Engineer: What surface does this antibody Fv cover on Cmr5, the CRISPR type III-B protein from Paenibacillaceae?

Target: MISSEKRYAQAAYSSMTDGFDPKDAAVFGTICHQFPSMVRLNGLRLTAIFYDAKASASDSSVRSKAYSRYCKYMEQALELQGVRLSEFVNSPACDSIRYRLLSRQALAASIWFKRYAEAILKVDAEAQEVDA

Starting design: VH: EVQLQESGPSLVKPSQTLSLTCSVTGDITRRDYWSWIRKFPGNKLEYMGYIDFDGDTNYHPSLKSRISITRDTSKNQHYLQLSSVTTEDTATYYCANRSGTYWGEGTLVTVSA VL: DIVLTQSPATLSVTPGDSVSLSCRASQSVSGLLHWYQQKSHESPRLLIKYALELLSGIPSRFSGSGSGTDFTLSINSVETEDFGMYFCQQVSKWPLTFGGGTKLEIK

Predicted starting complex, target first:
């Protein structure tokens, strides 16, 4: 069993190294920076819905692939074993107490994604959000 | 609507490799994961493992040395290989999607000399 | 591994009876628990996900309750088509595991 911070770091690292296509770096790094800002502004529930909608776009674009990958590894960081974050936060299993905890965990995990986007992918916070 | 269909031999000899195919049709989403589940005589279910949309796999620890799940996205198929089978691997094998909302019909595989 | 213990193993009832099927987890699964029905010669059918959410197309006589480690599937006024096996599944921690099942049979 590992600490939450170590789990977040491992998920974030794997998202950028484990079968990662370097051509996707700019887009993936941008959505890593976008996530915590969107959670702070709109809350986790709406952010999860937005990310899942972008991930489920019918095309096979670099963007939909990048959103799919972010959702996958954020779900791993949150210990959602094959469960979609967007489905869980809208389910009756996610009451107000669980939702507040999950929101704090998602923000904490997202900081690791930002840090590694800067360190590994060389994508800085100055990148403009084009999907918002 | 998504439909899944298992195919492969129904009889396998001990020590051989069990190989099954799951064919998927319908409105397949990018985010779905594809699973193999088996049901032993006596109604015990075991979640064997899955392959995700990136091609990454996760296997039941007891099977990790013998199991391989792979896919061919151009054919919308995924595959189960289980090596070194014994009579204890006799079961009905199912493929299913991540949420468990779609299951194949199941195929009985008997391991017998 | 998280062990799911279902009780009773067999439940014999008359159509019209109301029943409750129990699933107890060896550790908390935080409501990440699903219920399946499997009739003879059929594939499992997902009835309830996340302990409480009834899937579209499943009759309203089915309901789920519970949290943490103790979960219940309830059937209000059993109908003849409800006889078969019922399994719970946890999706909280890898490996994903199923309960041993409860057989619902006609008395």
């Amino acid at each position: 069993m590992i600490s939450s911070e170590k789990r977040y770091a491992q998920a974030a690292y794997s998202s950028m190294t484990d079968g990662f296509d370097p051509k996707d770096a700019a887009v993936f790094g941008t959505i890593c920076h976008q996530f915590p800002s969107m959670v702070r502004l709109n809350g986790l529930r709406l952010t999860a819905i937005f990310y899942d909608a972008k991930a489920s776009a019918s095309d096979s674009s670099v963007r939909s692939k990048a959103y799919s990958r972010y959702c996958k590894y954020m779900e791993q960081a949150l210990e959602l074993q094959g469960v979609r974050l967007s489905e869980f936060v809208n389910s009756p299993a996610c009451d107000s107490i669980r939702y507040r905890l999950l929101s704090r965990q998602a923000l904490a995990a997202s900081i690791w994604f930002k840090r590694y986007a800067e360190a590994i992918l060389k994508v800085d916070a100055e990148a403009q959000e084009v999907d918002a | 609507e998504v439909q899944l269909q298992e195919s492969g031999p129904s009889l396998v000899k001990p020590s051989q490799t069990l190989s099954l195919t799951c064919s998927v049709t319908g409105d397949i989403t990018r985010r779905d994961y594809w699973s193999w589940i088996r049901k032993f005589p006596g109604n015990k279910l075991e979640y064997m493992g899955y392959i995700d949309f990136d091609g990454d796999t996760n296997y039941h620890p007891s099977l990790k040395s013998r199991i391989s799940i792979t896919r061919d996205t151009s054919k919308n198929q995924h595959y189960l290989q289980l090596s070194s089978v014994t009579t204890e691997d006799t079961a009905t094998y199912y493929c299913a999607n991540r949420s468990g909302t779609y299951w194949g019909e199941g195929t009985l595989v008997t391991v017998s000399a | 591994d998280i062990v799911l213990t279902q009780s009773p193993a067999t439940l014999s009832v008359t159509p019209g009876d109301s029943v409750s099927l129990s699933c107890r987890a060896s550790q908390s699964v935080s409501g990440l628990l699903h219920w399946y029905q499997q009739k003879s010669h059929e594939s499992p059918r997902l009835l309830i996900k996340y302990a409480l959410e009834l899937l579209s197309g499943i009759p309203s006589r089915f309901s789920g309750s519970g949290s943490g480690t103790d979960f219940t599937l309830s059937i209000n006024s059993v109908e003849t088509e409800d006889f078969g096996m019922y399994f719970c599944q946890q999706v909280s921690k890898w490996p994903l595991t199923f309960g041993g099942g409860t057989k619902l049979e006609i008395k």

Analyst: The heavy chain faces charged helices, while the light chain covers a loop and a partly nonpolar patch. Numbering is sequential along each chain. All structures and binding effects here are computed, not measured.

Engineer: In the model, does the first trial, light Y50F with light L52V, tighten or loosen the complex?

Analyst: It tightens it. Both sit in CDR-L2. Phe50 keeps tyrosine's contacts with target Val83 and Ser91 and adds Glu87, Phe88 and Ala93, while Val52 trades Pro92 for Ala93. Closer nonpolar packing may explain the gain, and both mutations carry forward.

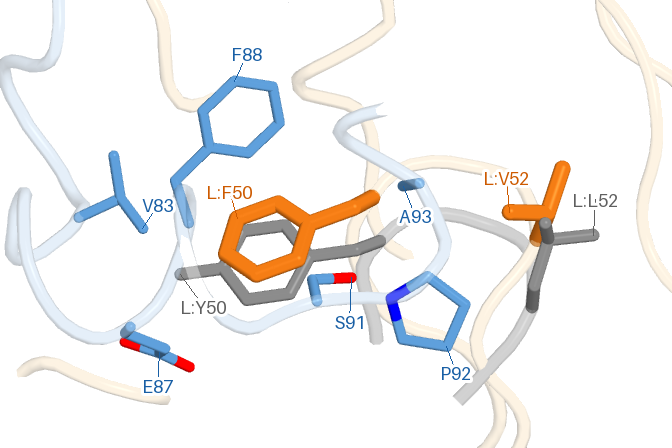
Light Y50F and L52V near target Val83, Phe88 and Ala93, with old side chains gray, new ones orange and target residues blue. Only one of the repeated predictions is pictured each time, with dashes for its possible hydrogen bonds; the discussion ignores those that don't recur across predictions.

Engineer: Which direction does predicted binding move with light L32F?

Analyst: Downward. This CDR-L1 residue keeps target Leu80 and Phe88 and adds Val83, but light Val91 and Ser92 lose hydrogen bonds to the target loop's backbone. The larger ring may displace that loop.

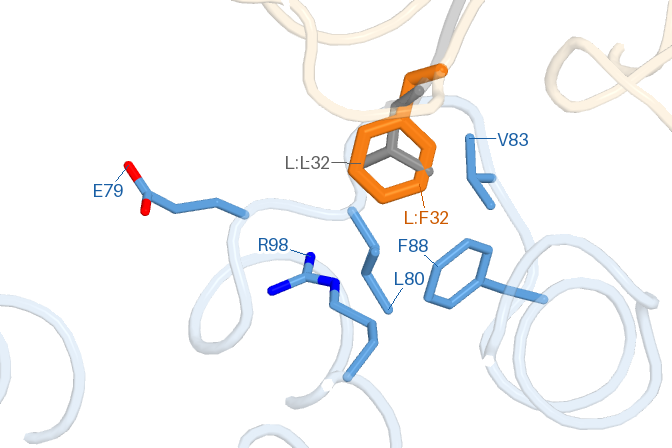
Light L32F beside target Leu80, Val83 and Phe88.

Engineer: Is modelled binding impaired by heavy R31W?

Analyst: No, it's roughly preserved. In CDR-H1, arginine forms salt bridges with target Asp52 and Glu75, whereas tryptophan only rests against Asp52. The contacts don't explain why that loss costs so little. Arginine stays.

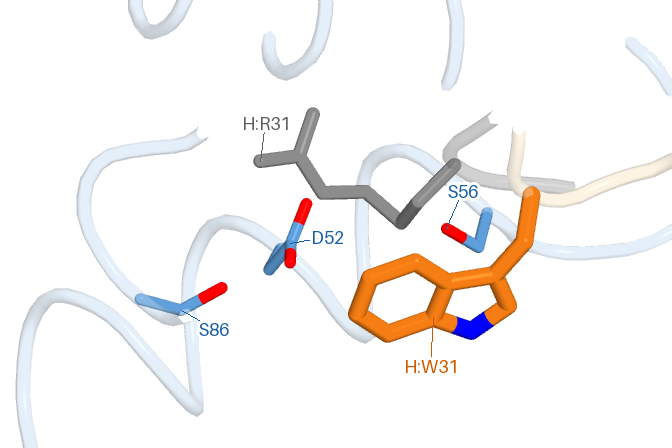
Heavy R31W near target Asp52 and Ser56, with the old binder laid onto the new pose.

Engineer: In what direction, if any, would heavy R30Q move binding?

Analyst: Downward, by prediction. Both side chains touch target Ser56, while distant light-chain hydrogen bonds to Ser91 and Gln81 disappear. The local contacts offer no clear cause.

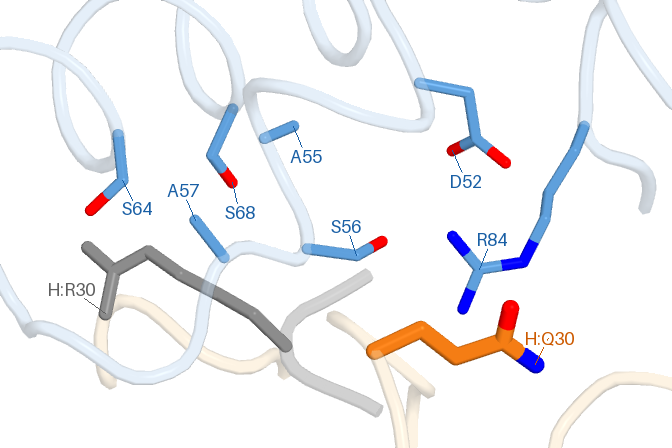
Heavy R30Q near target Ala55, Ser56 and Ser64.

Engineer: Suppose light K93S is introduced. What happens to binding?

Analyst: It is predicted to weaken. The CDR-L3 lysine forms a salt bridge with target Glu79, which the short, neutral serine only grazes. Losing the charge pair probably matters.

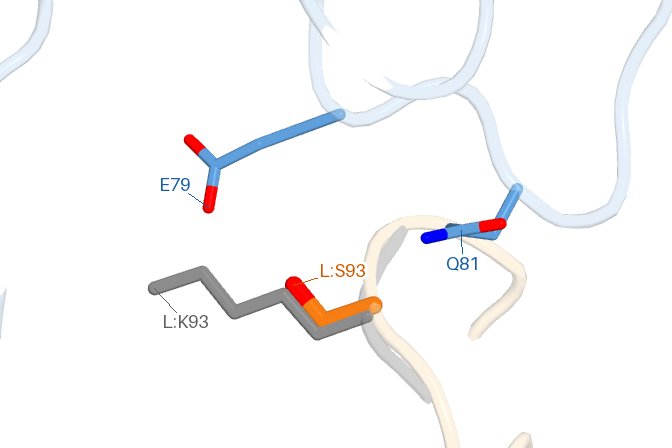
Light K93S beside target Glu79 and Gln81.

Engineer: Does heavy R98F with light L96Y tighten or loosen the modelled complex?

Analyst: Neither; it's about unchanged, so neither is kept. In CDR-H3, Phe98 gives up arginine's bonds to target Glu75 and the Val83 backbone. Both new rings contact only Gly82. New salt bridges, from heavy Asp32 to target Arg84 and heavy Asp54 to Arg69, may compensate.

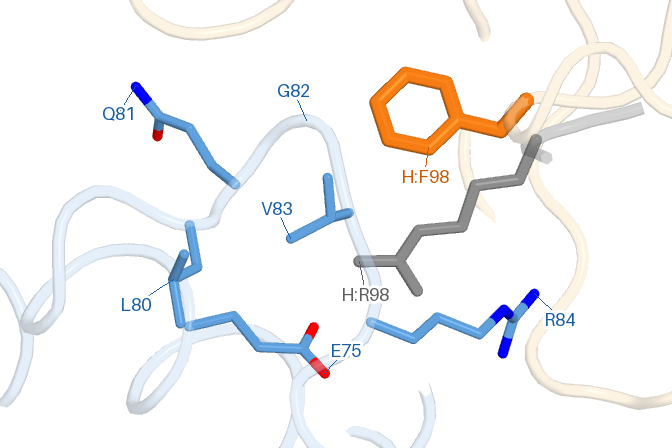
Heavy R98F near target Glu75, Gly82 and Val83.

Engineer: Which way does predicted binding move with light W94Y?

Analyst: Upward. The CDR-L3 tryptophan scarcely reaches target Gln81. Tyrosine lies against it, with hydrogen bonds involving both residues' backbones, so the smaller ring seems to fit this loop better. It joins the best design so far.

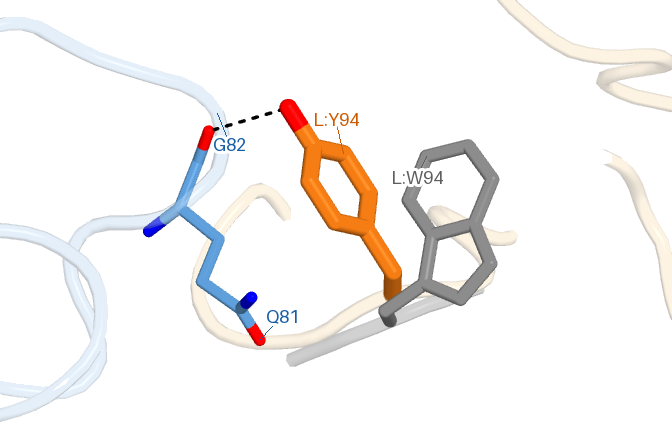
Light W94Y beside target Gln81 and Gly82.

Engineer: Is binding impaired by heavy R30S with light F50D?

Analyst: Yes, severely, in the prediction. Heavy Arg30 by now pairs with target Asp59 and bonds to the nearby backbone; serine makes no lasting contact. Light Asp50 retains only Phe88, putting negative charge on a partly nonpolar patch near Glu87. Either mutation could be responsible.

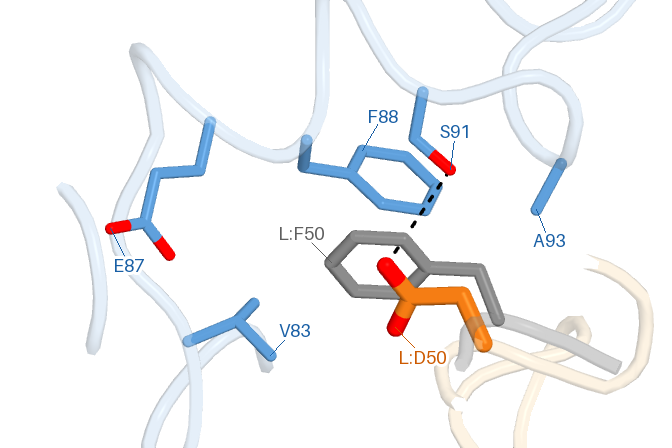
Light F50D among target Val83, Glu87, Phe88, Ser91 and Ala93.

Engineer: In what direction, if any, would heavy S99N with light K93Y move binding?

Analyst: Downward, in the model. Heavy Asn99 turns a glancing contact with target Glu87 into a hydrogen bond, but light Tyr93 loses the Glu79 salt bridge. That echoes K93S, though this trial cannot separate the two mutations.

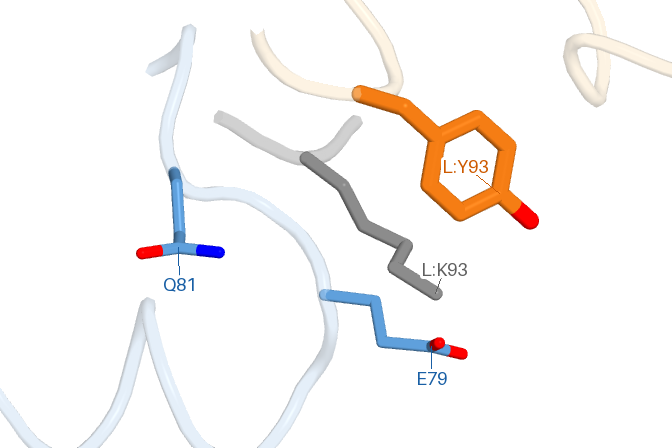
Light K93Y near target Glu79 and Gln81.

Engineer: Suppose the binder takes heavy Y33R and light S92T. What happens?

Analyst: Binding is expected to improve. Heavy Arg33 hydrogen-bonds to the backbone of target Gln81, which tyrosine only brushes. Light Thr92 keeps its backbone bond to Gln81 and exchanges a hydrogen bond with Glu79 for packing. The pair may hold the loop more snugly, and both carry forward with shared credit.

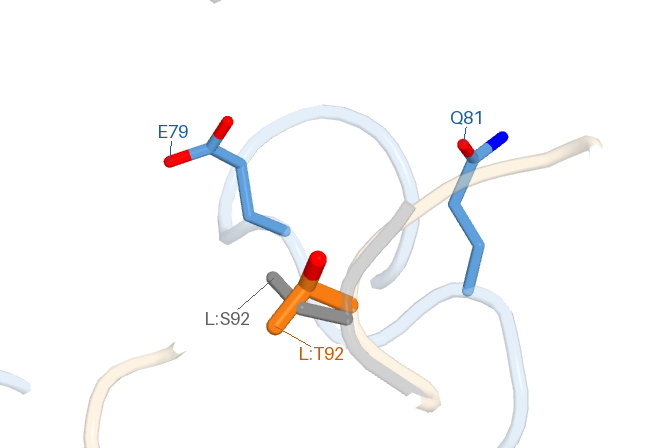
Light S92T beside target Glu79 and Gln81.

Engineer: Does light F50Y alone tighten or loosen the computed complex?

Analyst: It loosens it greatly. Tyrosine keeps most of the packing and gains a hydrogen bond to target Glu87, yet heavy Arg30 loses Asp59, Ser64 and Lys65. Perhaps accommodating the hydroxyl shifts the whole binder.

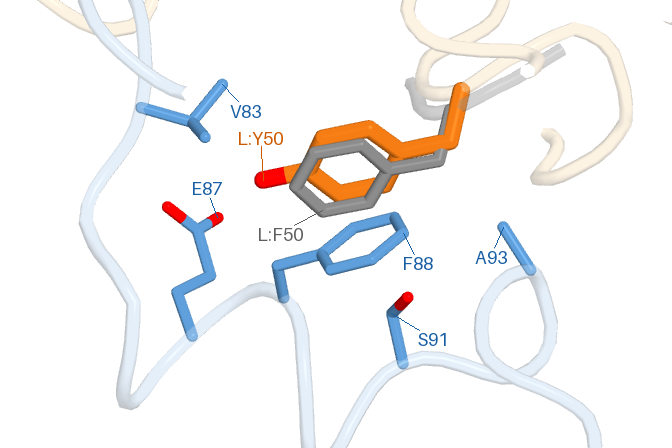
Light F50Y among target Val83, Glu87, Phe88, Ser91 and Ala93.

Engineer: Which direction does predicted binding move with light S30D plus light F50Y?

Analyst: Sharply downward. Light position 30 remains peripheral, skimming target Ala93 instead of Arg98. Tyr50 again bonds to Glu87, but leaves Phe88 and Ala93. The tyrosine alone could account for the drop.

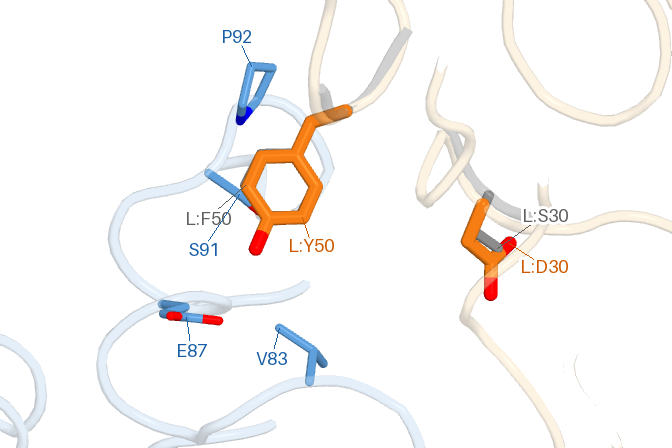
Light F50Y and S30D with target Val83, Glu87, Ser91 and Pro92, the old binder laid onto the new pose.

Engineer: Is modelled binding impaired by light F50Y with light T92R?

Analyst: Yes, greatly. Arg92 adds a salt bridge to target Glu79, and Tyr50 keeps all of phenylalanine's contacts while bonding to Glu87. The contacts don't explain the loss, though burying a hydroxyl may cost more than its bond repays.

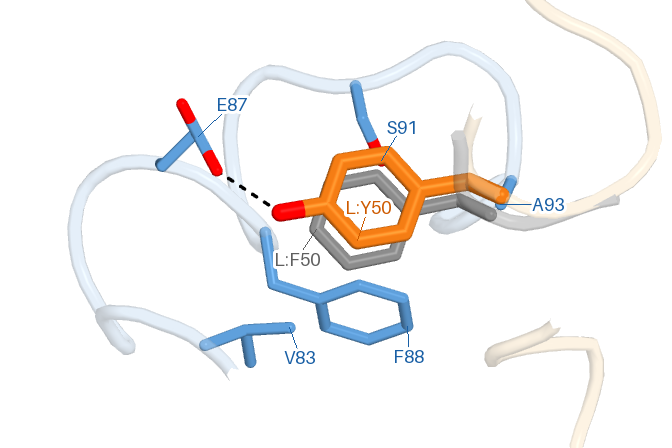
Light F50Y against target Val83, Glu87 and Phe88.

Engineer: In what direction, if any, would heavy D52T with light S30K move binding?

Analyst: The prediction points downward. In CDR-H2, threonine forfeits the salt bridge to target Lys72. Light Lys30, replacing a serine that hardly contacts the target, pairs with Glu79 but approaches Arg7. The lost bridge or that repulsion could explain it.

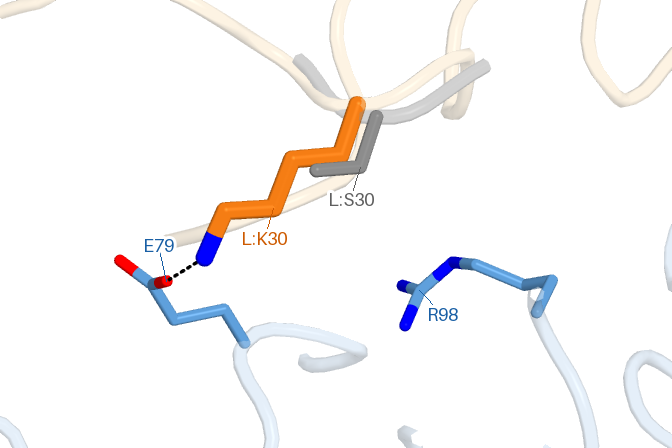
Light S30K near target Glu79 and Arg98.

Engineer: Suppose heavy T29R and heavy D32E go in together. What happens to binding?

Analyst: It is expected to weaken. Heavy Glu32 preserves aspartate's salt bridge with target Arg84. Heavy Arg29 gains one with target Asp52, but replaces threonine's hydrogen bond to Arg84 with a like-charge encounter. Neighbouring heavy Arg30 also loses helix contacts, suggesting a disturbed CDR-H1.

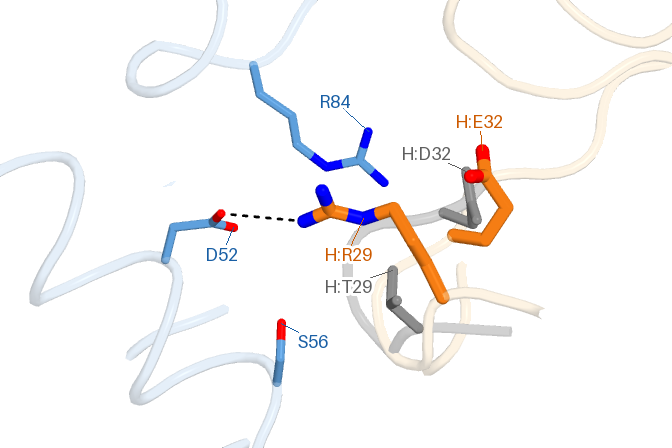
Heavy T29R and D32E near target Asp52 and Arg84, with the old binder laid onto the new pose.

Engineer: Which design comes out best overall?

Analyst: The one carrying heavy Y33R and light Y50F, L52V, S92T and W94Y. It is predicted to bind far better than the start, with a confidently modelled interface.

Final design: VH: EVQLQESGPSLVKPSQTLSLTCSVTGDITRRDRWSWIRKFPGNKLEYMGYIDFDGDTNYHPSLKSRISITRDTSKNQHYLQLSSVTTEDTATYYCANRSGTYWGEGTLVTVSA VL: DIVLTQSPATLSVTPGDSVSLSCRASQSVSGLLHWYQQKSHESPRLLIKFAVELLSGIPSRFSGSGSGTDFTLSINSVETEDFGMYFCQQVTKYPLTFGGGTKLEIK

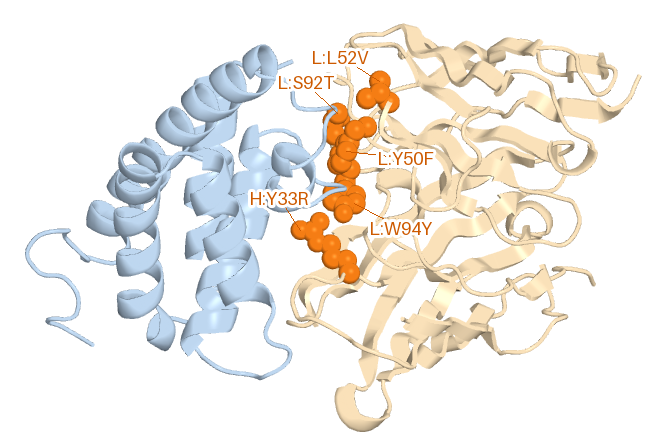
The whole final complex, with the target pale blue, the binder pale orange and side chains differing from the start as orange spheres.

Engineer: What does this target want from a binder?

Analyst: The predictions favor phenylalanine at light 50 against target Val83, Phe88 and Ala93, flanked by light Leu32 and Val52. Along the target's Glu79 to Val83 loop, they favor light Lys93 for charge pairing, light Tyr94 for hydrogen bonding, and heavy Arg33 together with light Thr92.

On the heavy chain, they support keeping Arg30 against the helices, Asp52 opposite target Lys72, and Thr29 and Asp32 beside target Arg84. Heavy Arg31 and Arg98 make salt bridges but appear more replaceable, the latter seen only in a paired trial.

They argue against tyrosine at light 50 above all, and probably aspartate there, along with phenylalanine at light 32, losing the charge at light 93, and adding positive residues beside the target's arginines.